# Mutating a minibinder against a hydrogenase maturation protease

The target is a hydrogenase maturation protease from unclassified Chloroflexota, possibly one domain of it.

Target sequence: MTSTHQQPGTLILGIGNPLLGDDGLGVRAVDILAGCDLPPQVSVMEAGTPGWGLATWLEGWSRAIIIDAVHMGRAPGTWRRFGPQDARLIAQDEVISLHEPGLANGLELAQALDLLPEEILIYGVEPGCCEPGQELSPAVISALPELVDAILSDLWNGRTKHG

Starting binder sequence: SMAERLRTERAVRETFNYEERKELFRQLMTRAANLYIELEEEKATGGPKEEEVARQLRDTLFMYDSVNRVL

Predicted complex (target, then binder):
Amino acid sequence: MTSTHQQPGTLILGIGNPLLGDDGLGVRAVDILAGCDLPPQVSVMEAGTPGWGLATWLEGWSRAIIIDAVHMGRAPGTWRRFGPQDARLIAQDEVISLHEPGLANGLELAQALDLLPEEILIYGVEPGCCEPGQELSPAVISALPELVDAILSDLWNGRTKHG
Amino acid sequence: SMAERLRTERAVRETFNYEERKELFRQLMTRAANLYIELEEEKATGGPKEEEVARQLRDTLFMYDSVNRVL
């Protein structure tokens, strides 16, 4: 009865802590997206830092677009679009930690619970500084318009301008 | 739904003080970890409790998220 059933619809989910500098970039991105013209059946939400709870945010959606700070070894503000398997490869040797569960751990639990949407896209942005009390860095701020435009293009046209 | 999340967050804040919320969060983390292990065992052996364990894990993770958000 409450098993996995998915409706047509896209969730755009912002992840991060806005009190920790660039760790808040996903929340800022969804704040911007919430003010944009969006296709029907698109919902924009912020989940904070859900850890393992990510699985419950994904329940019921056929598609999810997750925006998060991801350390990729690139210059701050660099962003990429990738699928959940790429996120698992980055964390493939990690044991689930009770204290610091990451995006990959949340996706793994969602898969085990059969709550994973049929399509998941992750827009990962390289953070610069994630210290308490800091604003978003200039590099991350400068990246947000292009990131938002890429997401909007994907939603309206089914294509992205960056791969 | 977001309404359900907000109701749950409010109930947690009204029911437990900060120290109690911290302890509840720790207990939910432990319970979720144990349920995940049990779920994986049920899947691997074709055990009869997979659906029940999955439901318990999902409910535990929802409460975990709700408590985490009001810590």

Every structure and binding effect described here is a computational prediction, not a measurement.

## Arg58 to Phe

Which is predicted to bind more tightly, the Arg58 to Phe candidate or the parent sequence (the best design so far, here the starting binder)?

Result: The candidate, which becomes the parent sequence. On the binder's third helix, Arg58 packs only against target Leu115, whereas Phe also reaches Thr56 and Glu59. The broad ring probably covers this patch better than a flexible, charged chain. Elsewhere, binder Lys43 gains a salt bridge to target Asp114, while binder Asp65 and Arg69 stop packing on target Trp57.

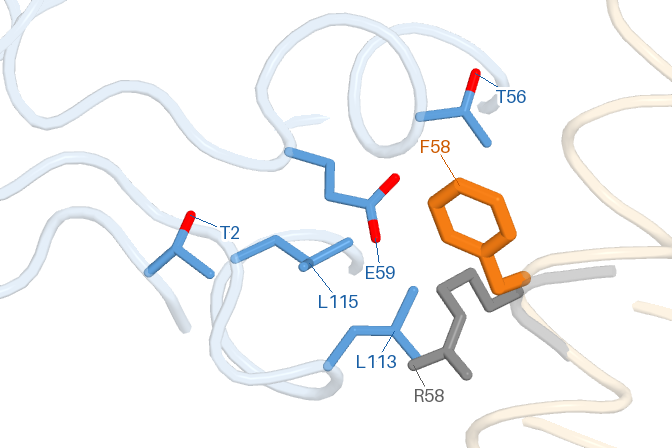
Arg58 to Phe near target Thr56, Glu59 and Leu115, with the old side chain gray, the new one orange and target residues blue. Only one of the repeated predictions is pictured each time, with dashes for its possible hydrogen bonds; a bond that most other predictions lack is treated as absent in the text.

## Leu6 to Arg

Does Leu6 to Arg gain or lose predicted affinity relative to the parent sequence?

Result: Neither, so the mutation is not kept. Neither side chain makes steady contact with the target from this spot on the first helix, which may be why the added charge matters little.

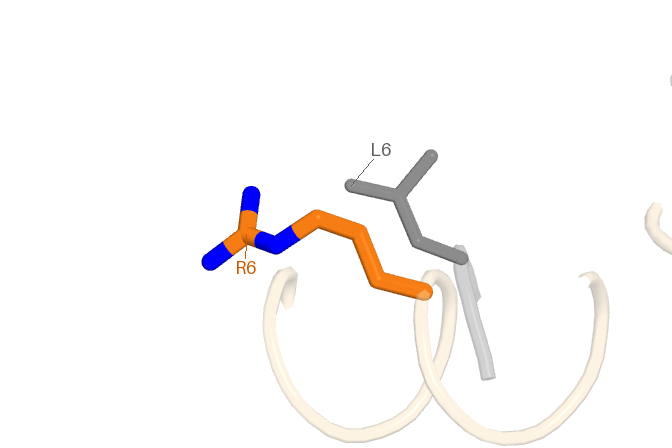
Leu6 to Arg, with no target residue close enough to draw.

## Arg69 to Gln

True or false: relative to the parent sequence, Arg69 to Gln is predicted to favor binding.

Result: False; it strongly disfavors binding and is dropped. Near the end of the third helix, Arg69 hydrogen-bonds to the backbone of Ala47 in a target loop. With Gln, the binder cannot be placed reliably. The shorter, neutral side chain may be unable to reach that loop.

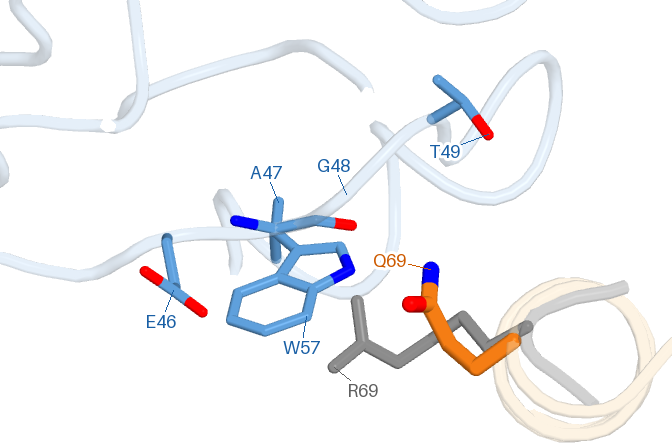
Arg69 to Gln, overlaid on the parent's pose, near target Ala47, Thr49 and Trp57.

## Arg5 to Ile

Is Arg5 to Ile a predicted upgrade over the parent sequence?

Result: No, it is a large downgrade and is discarded. From the first helix, Arg5 hydrogen-bonds to both the backbone and side chain of target Thr56 and lies against Trp57. The candidate has no dependable binding arrangement, plausibly because Ile offers neither arginine's reach nor its hydrogen-bond donors.

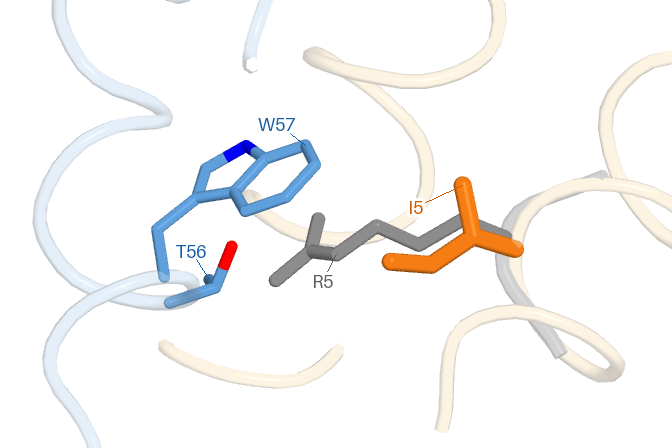
Arg5 to Ile, overlaid on the parent's pose, near target Thr56 and Trp57.

## Glu40 to Ile, Phe58 to Tyr and Leu61 to Arg

Which should bind more tightly, the parent sequence or a candidate with Glu40 to Ile, Phe58 to Tyr and Leu61 to Arg?

Result: The parent sequence is predicted to, by far, and it stays. Binder Glu40 only grazes target Ala112, but Phe58 covers the Leu115 patch and Leu61 rests on target Trp52 and Leu109. The candidate's placement is uncertain. A charge among those nonpolar side chains could be costly, though this comparison cannot separate the mutations.

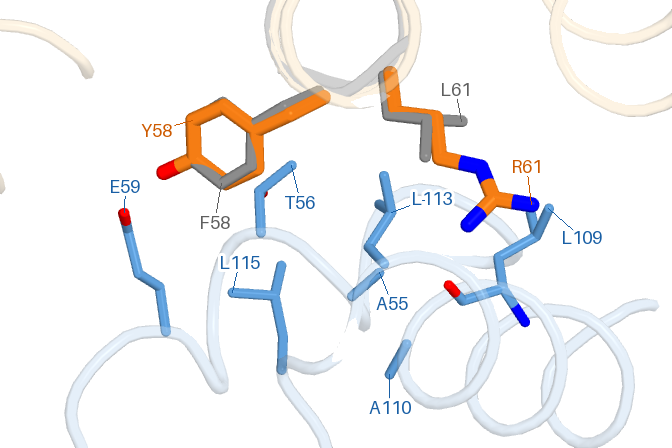
Leu61 to Arg and Phe58 to Tyr, overlaid on the parent's pose, near target Thr56, Leu109 and Leu115.

## Asp65 to Lys

Does predicted affinity rise or fall when Asp65 of the parent sequence becomes Lys?

Result: It falls sharply, and Asp stays. This third-helix residue hydrogen-bonds to target Trp57, and the Lys candidate finds no convincing fit. A carboxylate can accept a hydrogen bond from tryptophan's ring NH; lysine's longer, positive side chain cannot, which likely contributes.

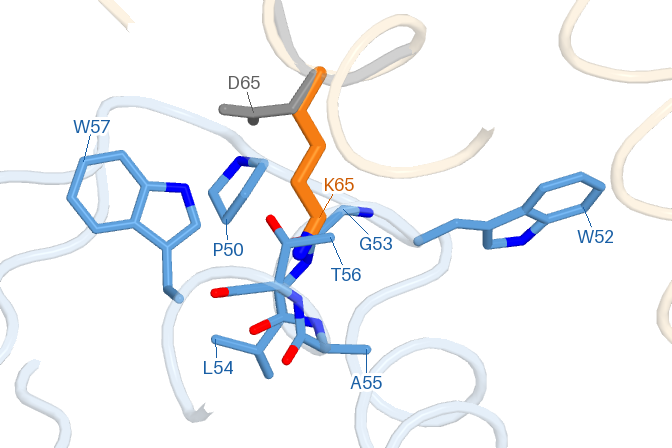
Asp65 to Lys, overlaid on the parent's pose, near target Gly53, Thr56 and Trp57.

## Tyr64 to Phe

True or false: Tyr64 to Phe is expected to improve on the parent sequence's binding.

Result: False; predicted binding weakens, so Tyr stays. On the third helix, Tyr64 packs against target Trp52 and Gly53, while Phe merely brushes these and Pro50. Binder Arg5 gains packing on target Thr56 without making up the difference. The hydroxyl has no evident hydrogen bond to the target, so it may instead help fill the space or seat the ring.

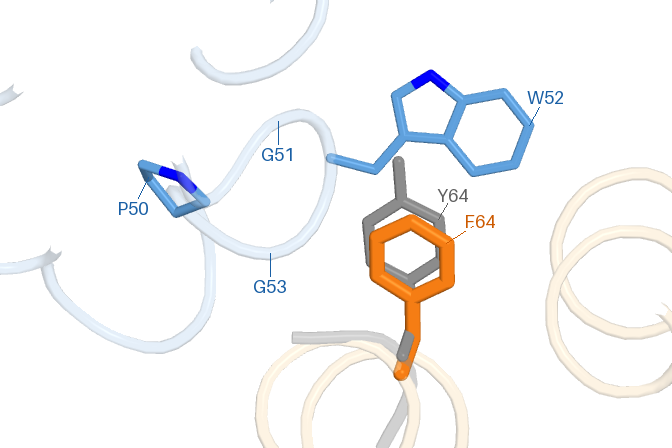
Tyr64 to Phe near target Pro50, Trp52 and Gly53.

## Arg5 to Met, Lys43 to Ile and Phe58 to Leu

Do Arg5 to Met, Lys43 to Ile and Phe58 to Leu together upgrade the parent sequence's predicted binding?

Result: No, they are a large downgrade, and none is kept. No trustworthy complex emerges. Met cannot reproduce Arg5's hydrogen bonds to target Thr56, Ile lacks the amine that links Lys43 to the target's Ala112 backbone and Asp114, and Leu offers less surface than Phe58. Any of these could contribute.

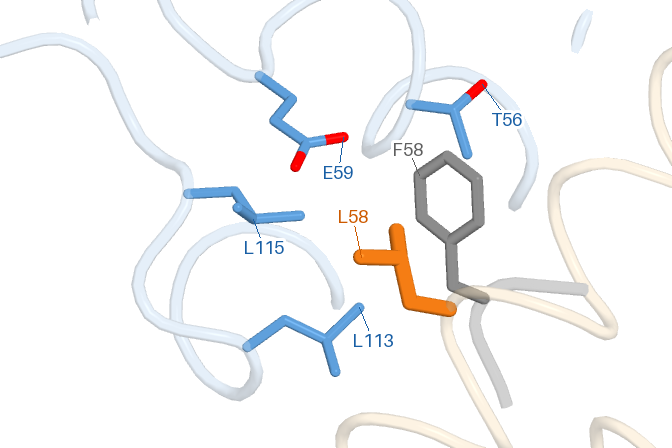
Phe58 to Leu near target Thr56, Glu59 and Leu115.

## Phe62 to Trp

Which has the tighter predicted binding, the Phe62 to Trp candidate or the parent sequence?

Result: Neither; they look equivalent, and Phe stays. Both rings pack on target Thr56 from the third helix. The larger one apparently fits but finds no further partner.

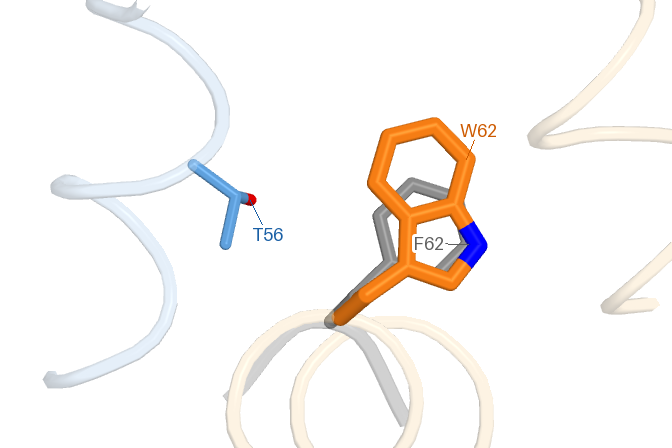
Phe62 to Trp beside target Thr56.

## Phe58 to Asn

Is Phe58 to Asn predicted to gain or lose affinity against the parent sequence?

Result: It loses a great deal and is rejected. The binder no longer docks with any certainty. Small, polar Asn probably cannot span target Thr56, Glu59 and Leu115 as Phe does, and it lacks even the long chain that the original Arg lays against Leu115.

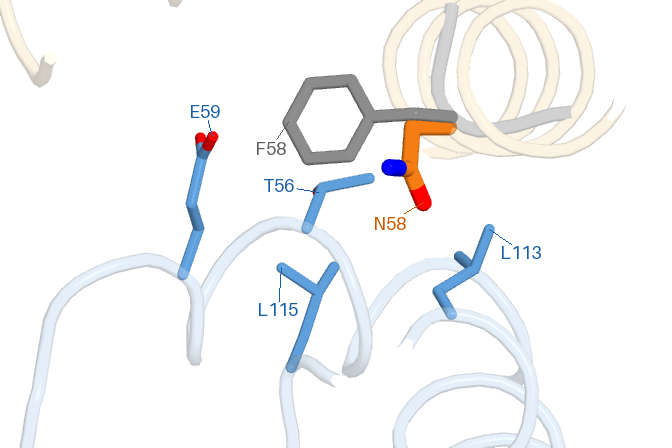
Phe58 to Asn, overlaid on the parent's pose, near target Thr56, Glu59 and Leu115.

## Arg21 to Met

True or false: relative to the parent sequence, Arg21 to Met favors predicted binding.

Result: True, and the candidate becomes the parent sequence, carrying Met21 and Phe58. Neither Arg nor Met steadily touches the target from this position on the second helix, so contacts do not explain the gain. An effect on the binder's own fold or charge is possible.

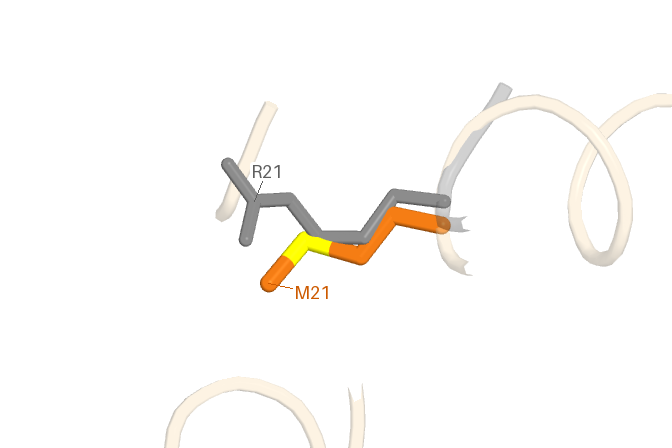
Arg21 to Met, with no target residue within drawing range.

## Glu40 to Met, Phe58 to Arg and Arg69 to His

Is combining Glu40 to Met, Phe58 to Arg and Arg69 to His a predicted upgrade over the parent sequence?

Result: No, it is a large downgrade and is set aside. Met40 grazes target Ala112 just as Glu does. Arg58 keeps only target Leu115, and His69 hardly meets target Ala47, losing arginine's hydrogen bond there and the packing on Trp57 seen in this parent. Target Asp114 loses its salt bridge with binder Lys43, but also its like-charged neighbor, binder Glu50. Earlier single mutations make positions 58 and 69 the likelier causes.

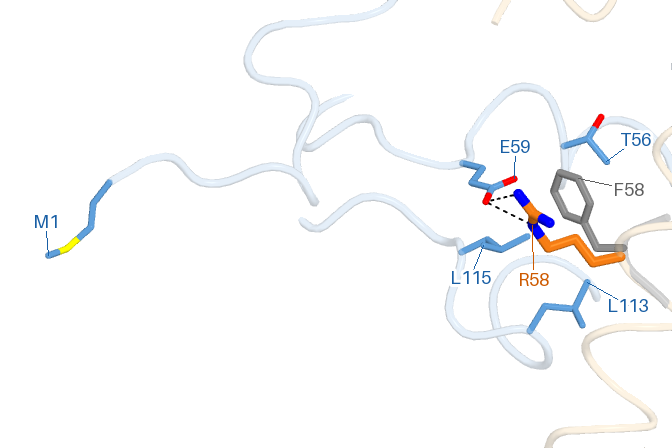
Phe58 to Arg near target Thr56, Glu59 and Leu115.

## Met29 to Glu, Val53 to Ile and Ala54 to Lys

Which is modelled as the tighter binder, the parent sequence or a candidate with Met29 to Glu, Val53 to Ile and Ala54 to Lys?

Result: The candidate, so all three mutations enter the parent sequence. On the second helix, Glu29 packs on target Trp52 as Met does. On the third, neither Val53 nor Ile makes steady target contact. Ala54 only skims target Met1 and Leu113, whereas Lys packs on Leu113 and forms a salt bridge with Asp114. Binder Lys43 meanwhile gives up its own bridge to Asp114 and its packing on target Ala112. Lysine's nonpolar stem and charged tip suit this site, but no mutation here is tested alone, so the credit is shared.

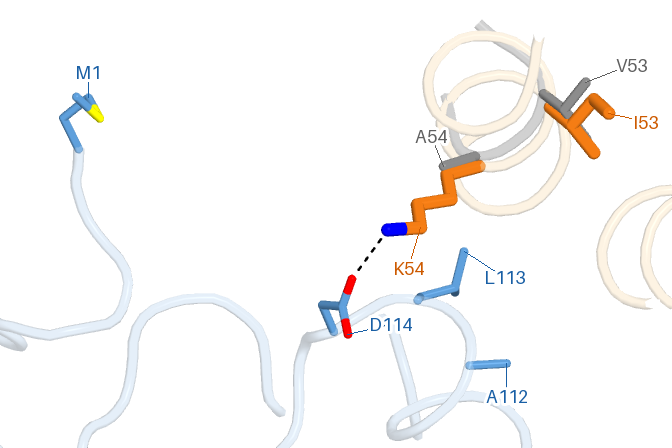
Ala54 to Lys and Val53 to Ile near target Ala112, Leu113 and Asp114.

## Leu39 to Tyr

Does Leu39 to Tyr raise or lower predicted affinity relative to the parent sequence?

Result: It lowers it, and Leu stays. On the second helix, Leu39 packs on target Ala112. Tyr hydrogen-bonds to that residue's backbone and packs on Leu113, and binder Lys54 gains a hydrogen bond to the Leu113 backbone. However, binder Glu29 and Ala32 leave target Trp52, and binder Tyr36 loses its hydrogen bond to target Glu108. The bulkier ring may shift the helix, buying local contacts at the expense of distant ones.

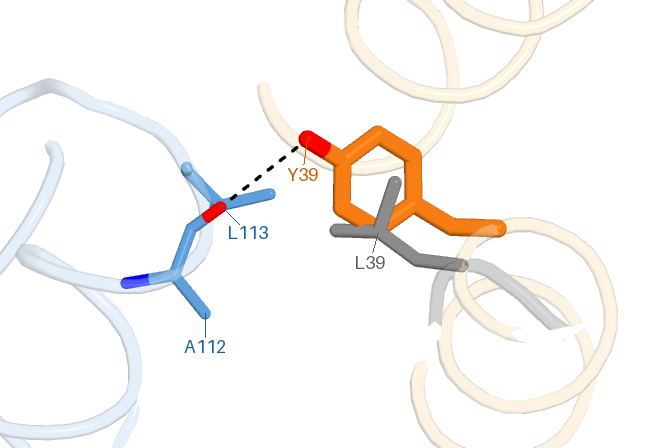
Leu39 to Tyr near target Ala112 and Leu113.

## Arg5 to Asp

True or false: Arg5 to Asp is predicted to bind better than the parent sequence.

Result: False; it binds worse and is dropped. Short, acidic Asp keeps none of arginine's contacts with target Thr56 and Trp57. Binder Met2 and Asp65 also stop packing on Trp57, and Arg69 loses its hydrogen bond to target Ala47, although binder Ala33 and Tyr64 gain packing on target Trp52 and Gly53, respectively. As with Ile, this suggests that Arg5 helps secure its side of the interface.

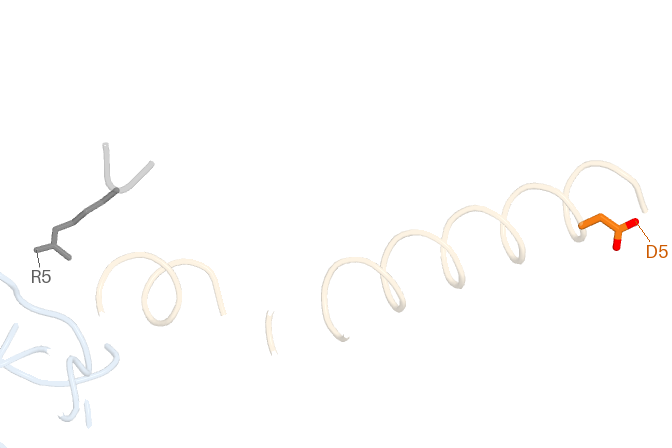
Arg5 to Asp, with the old binder overlaid on the new pose and no target residue close enough to draw.

## Leu61 to Arg

Is Leu61 to Arg alone an upgrade in predicted binding over the parent sequence?

Result: No, it is a large downgrade, and Leu stays. Leu61 packs on target Trp52 and Leu109 from the third helix, and with Arg the binder's position is unresolved. Burying a charge there is probably the problem. This mutation could also account for the earlier combination containing it, leaving Ile40 and Tyr58 unjudged.

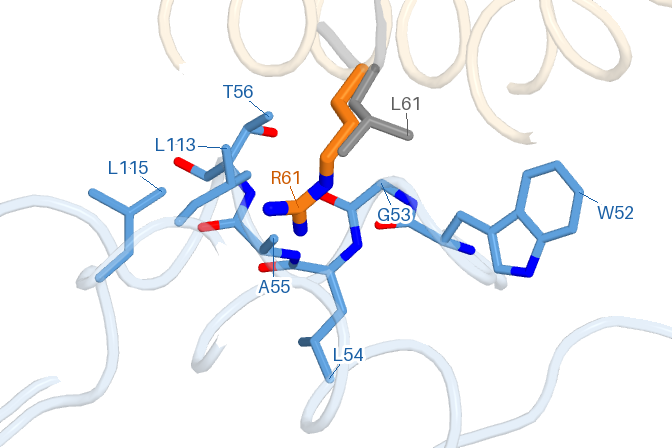
Leu61 to Arg, overlaid on the parent's pose, near target Trp52, Ala55 and Leu113.

## Arg5 to His, Lys54 to Phe and Tyr64 to Thr

Which is predicted to bind more tightly, a candidate with Arg5 to His, Lys54 to Phe and Tyr64 to Thr, or the parent sequence?

Result: The parent sequence, by a wide margin, so it stays. The candidate yields no reliable complex. His is shorter than the Arg5 that reaches target Thr56, Phe cannot make Lys54's salt bridge to target Asp114, and Thr lacks the ring that Tyr64 sets on target Trp52. Their separate effects are unknown.

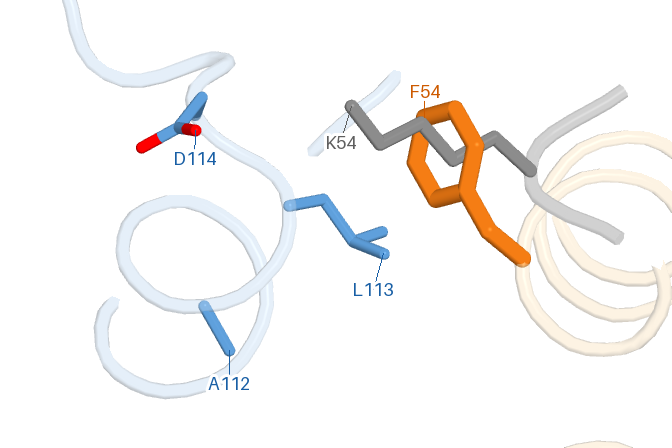
Lys54 to Phe near target Ala112, Leu113 and Asp114.

## The best design and what this target wants

The best design carries Arg21 to Met, Met29 to Glu, Val53 to Ile, Ala54 to Lys and Arg58 to Phe. It is predicted to bind far better than the starting binder, with a confidently modelled interface.

Final sequence: SMAERLRTERAVRETFNYEEMKELFRQLETRAANLYIELEEEKATGGPKEEEIKRQLFDTLFMYDSVNRVL

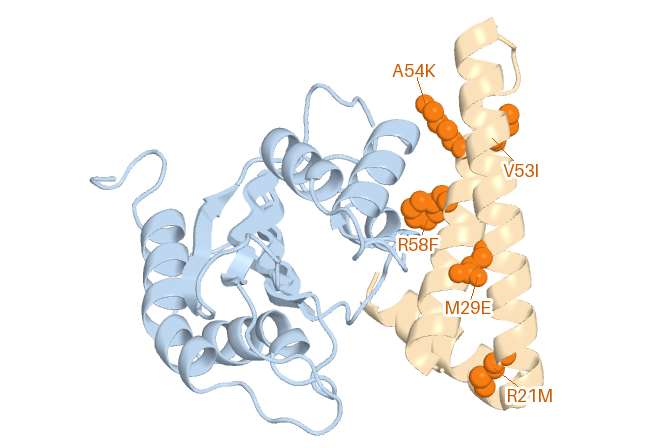
The final complex, with the target pale blue, the binder pale orange and side chains that differ from the start as orange spheres.

The predictions favor nonpolar packing along the binder's third helix: Leu61 against target Trp52 and Leu109, Tyr64 against Trp52, and Phe58 across Thr56, Glu59 and Leu115. Position 62 accepts either Phe or Trp. On the second helix, Leu39 suits target Ala112 and appears to let binder Tyr36 keep its hydrogen bond to target Glu108.

They also favor specific polar partners: binder Arg5 for target Thr56, Asp65 for Trp57, and Arg69 for the Ala47 backbone. A lysine that reaches target Asp114 accompanies the better designs, although its own contribution is not isolated. Met21 helps without steady target contact.

The changes to avoid, according to the predictions, are a positive charge at binder position 61 or 65, shorter replacements for Arg5 or Arg69, a small polar residue at 58, loss of the Tyr64 hydroxyl, and a bulky ring such as Tyr at 39.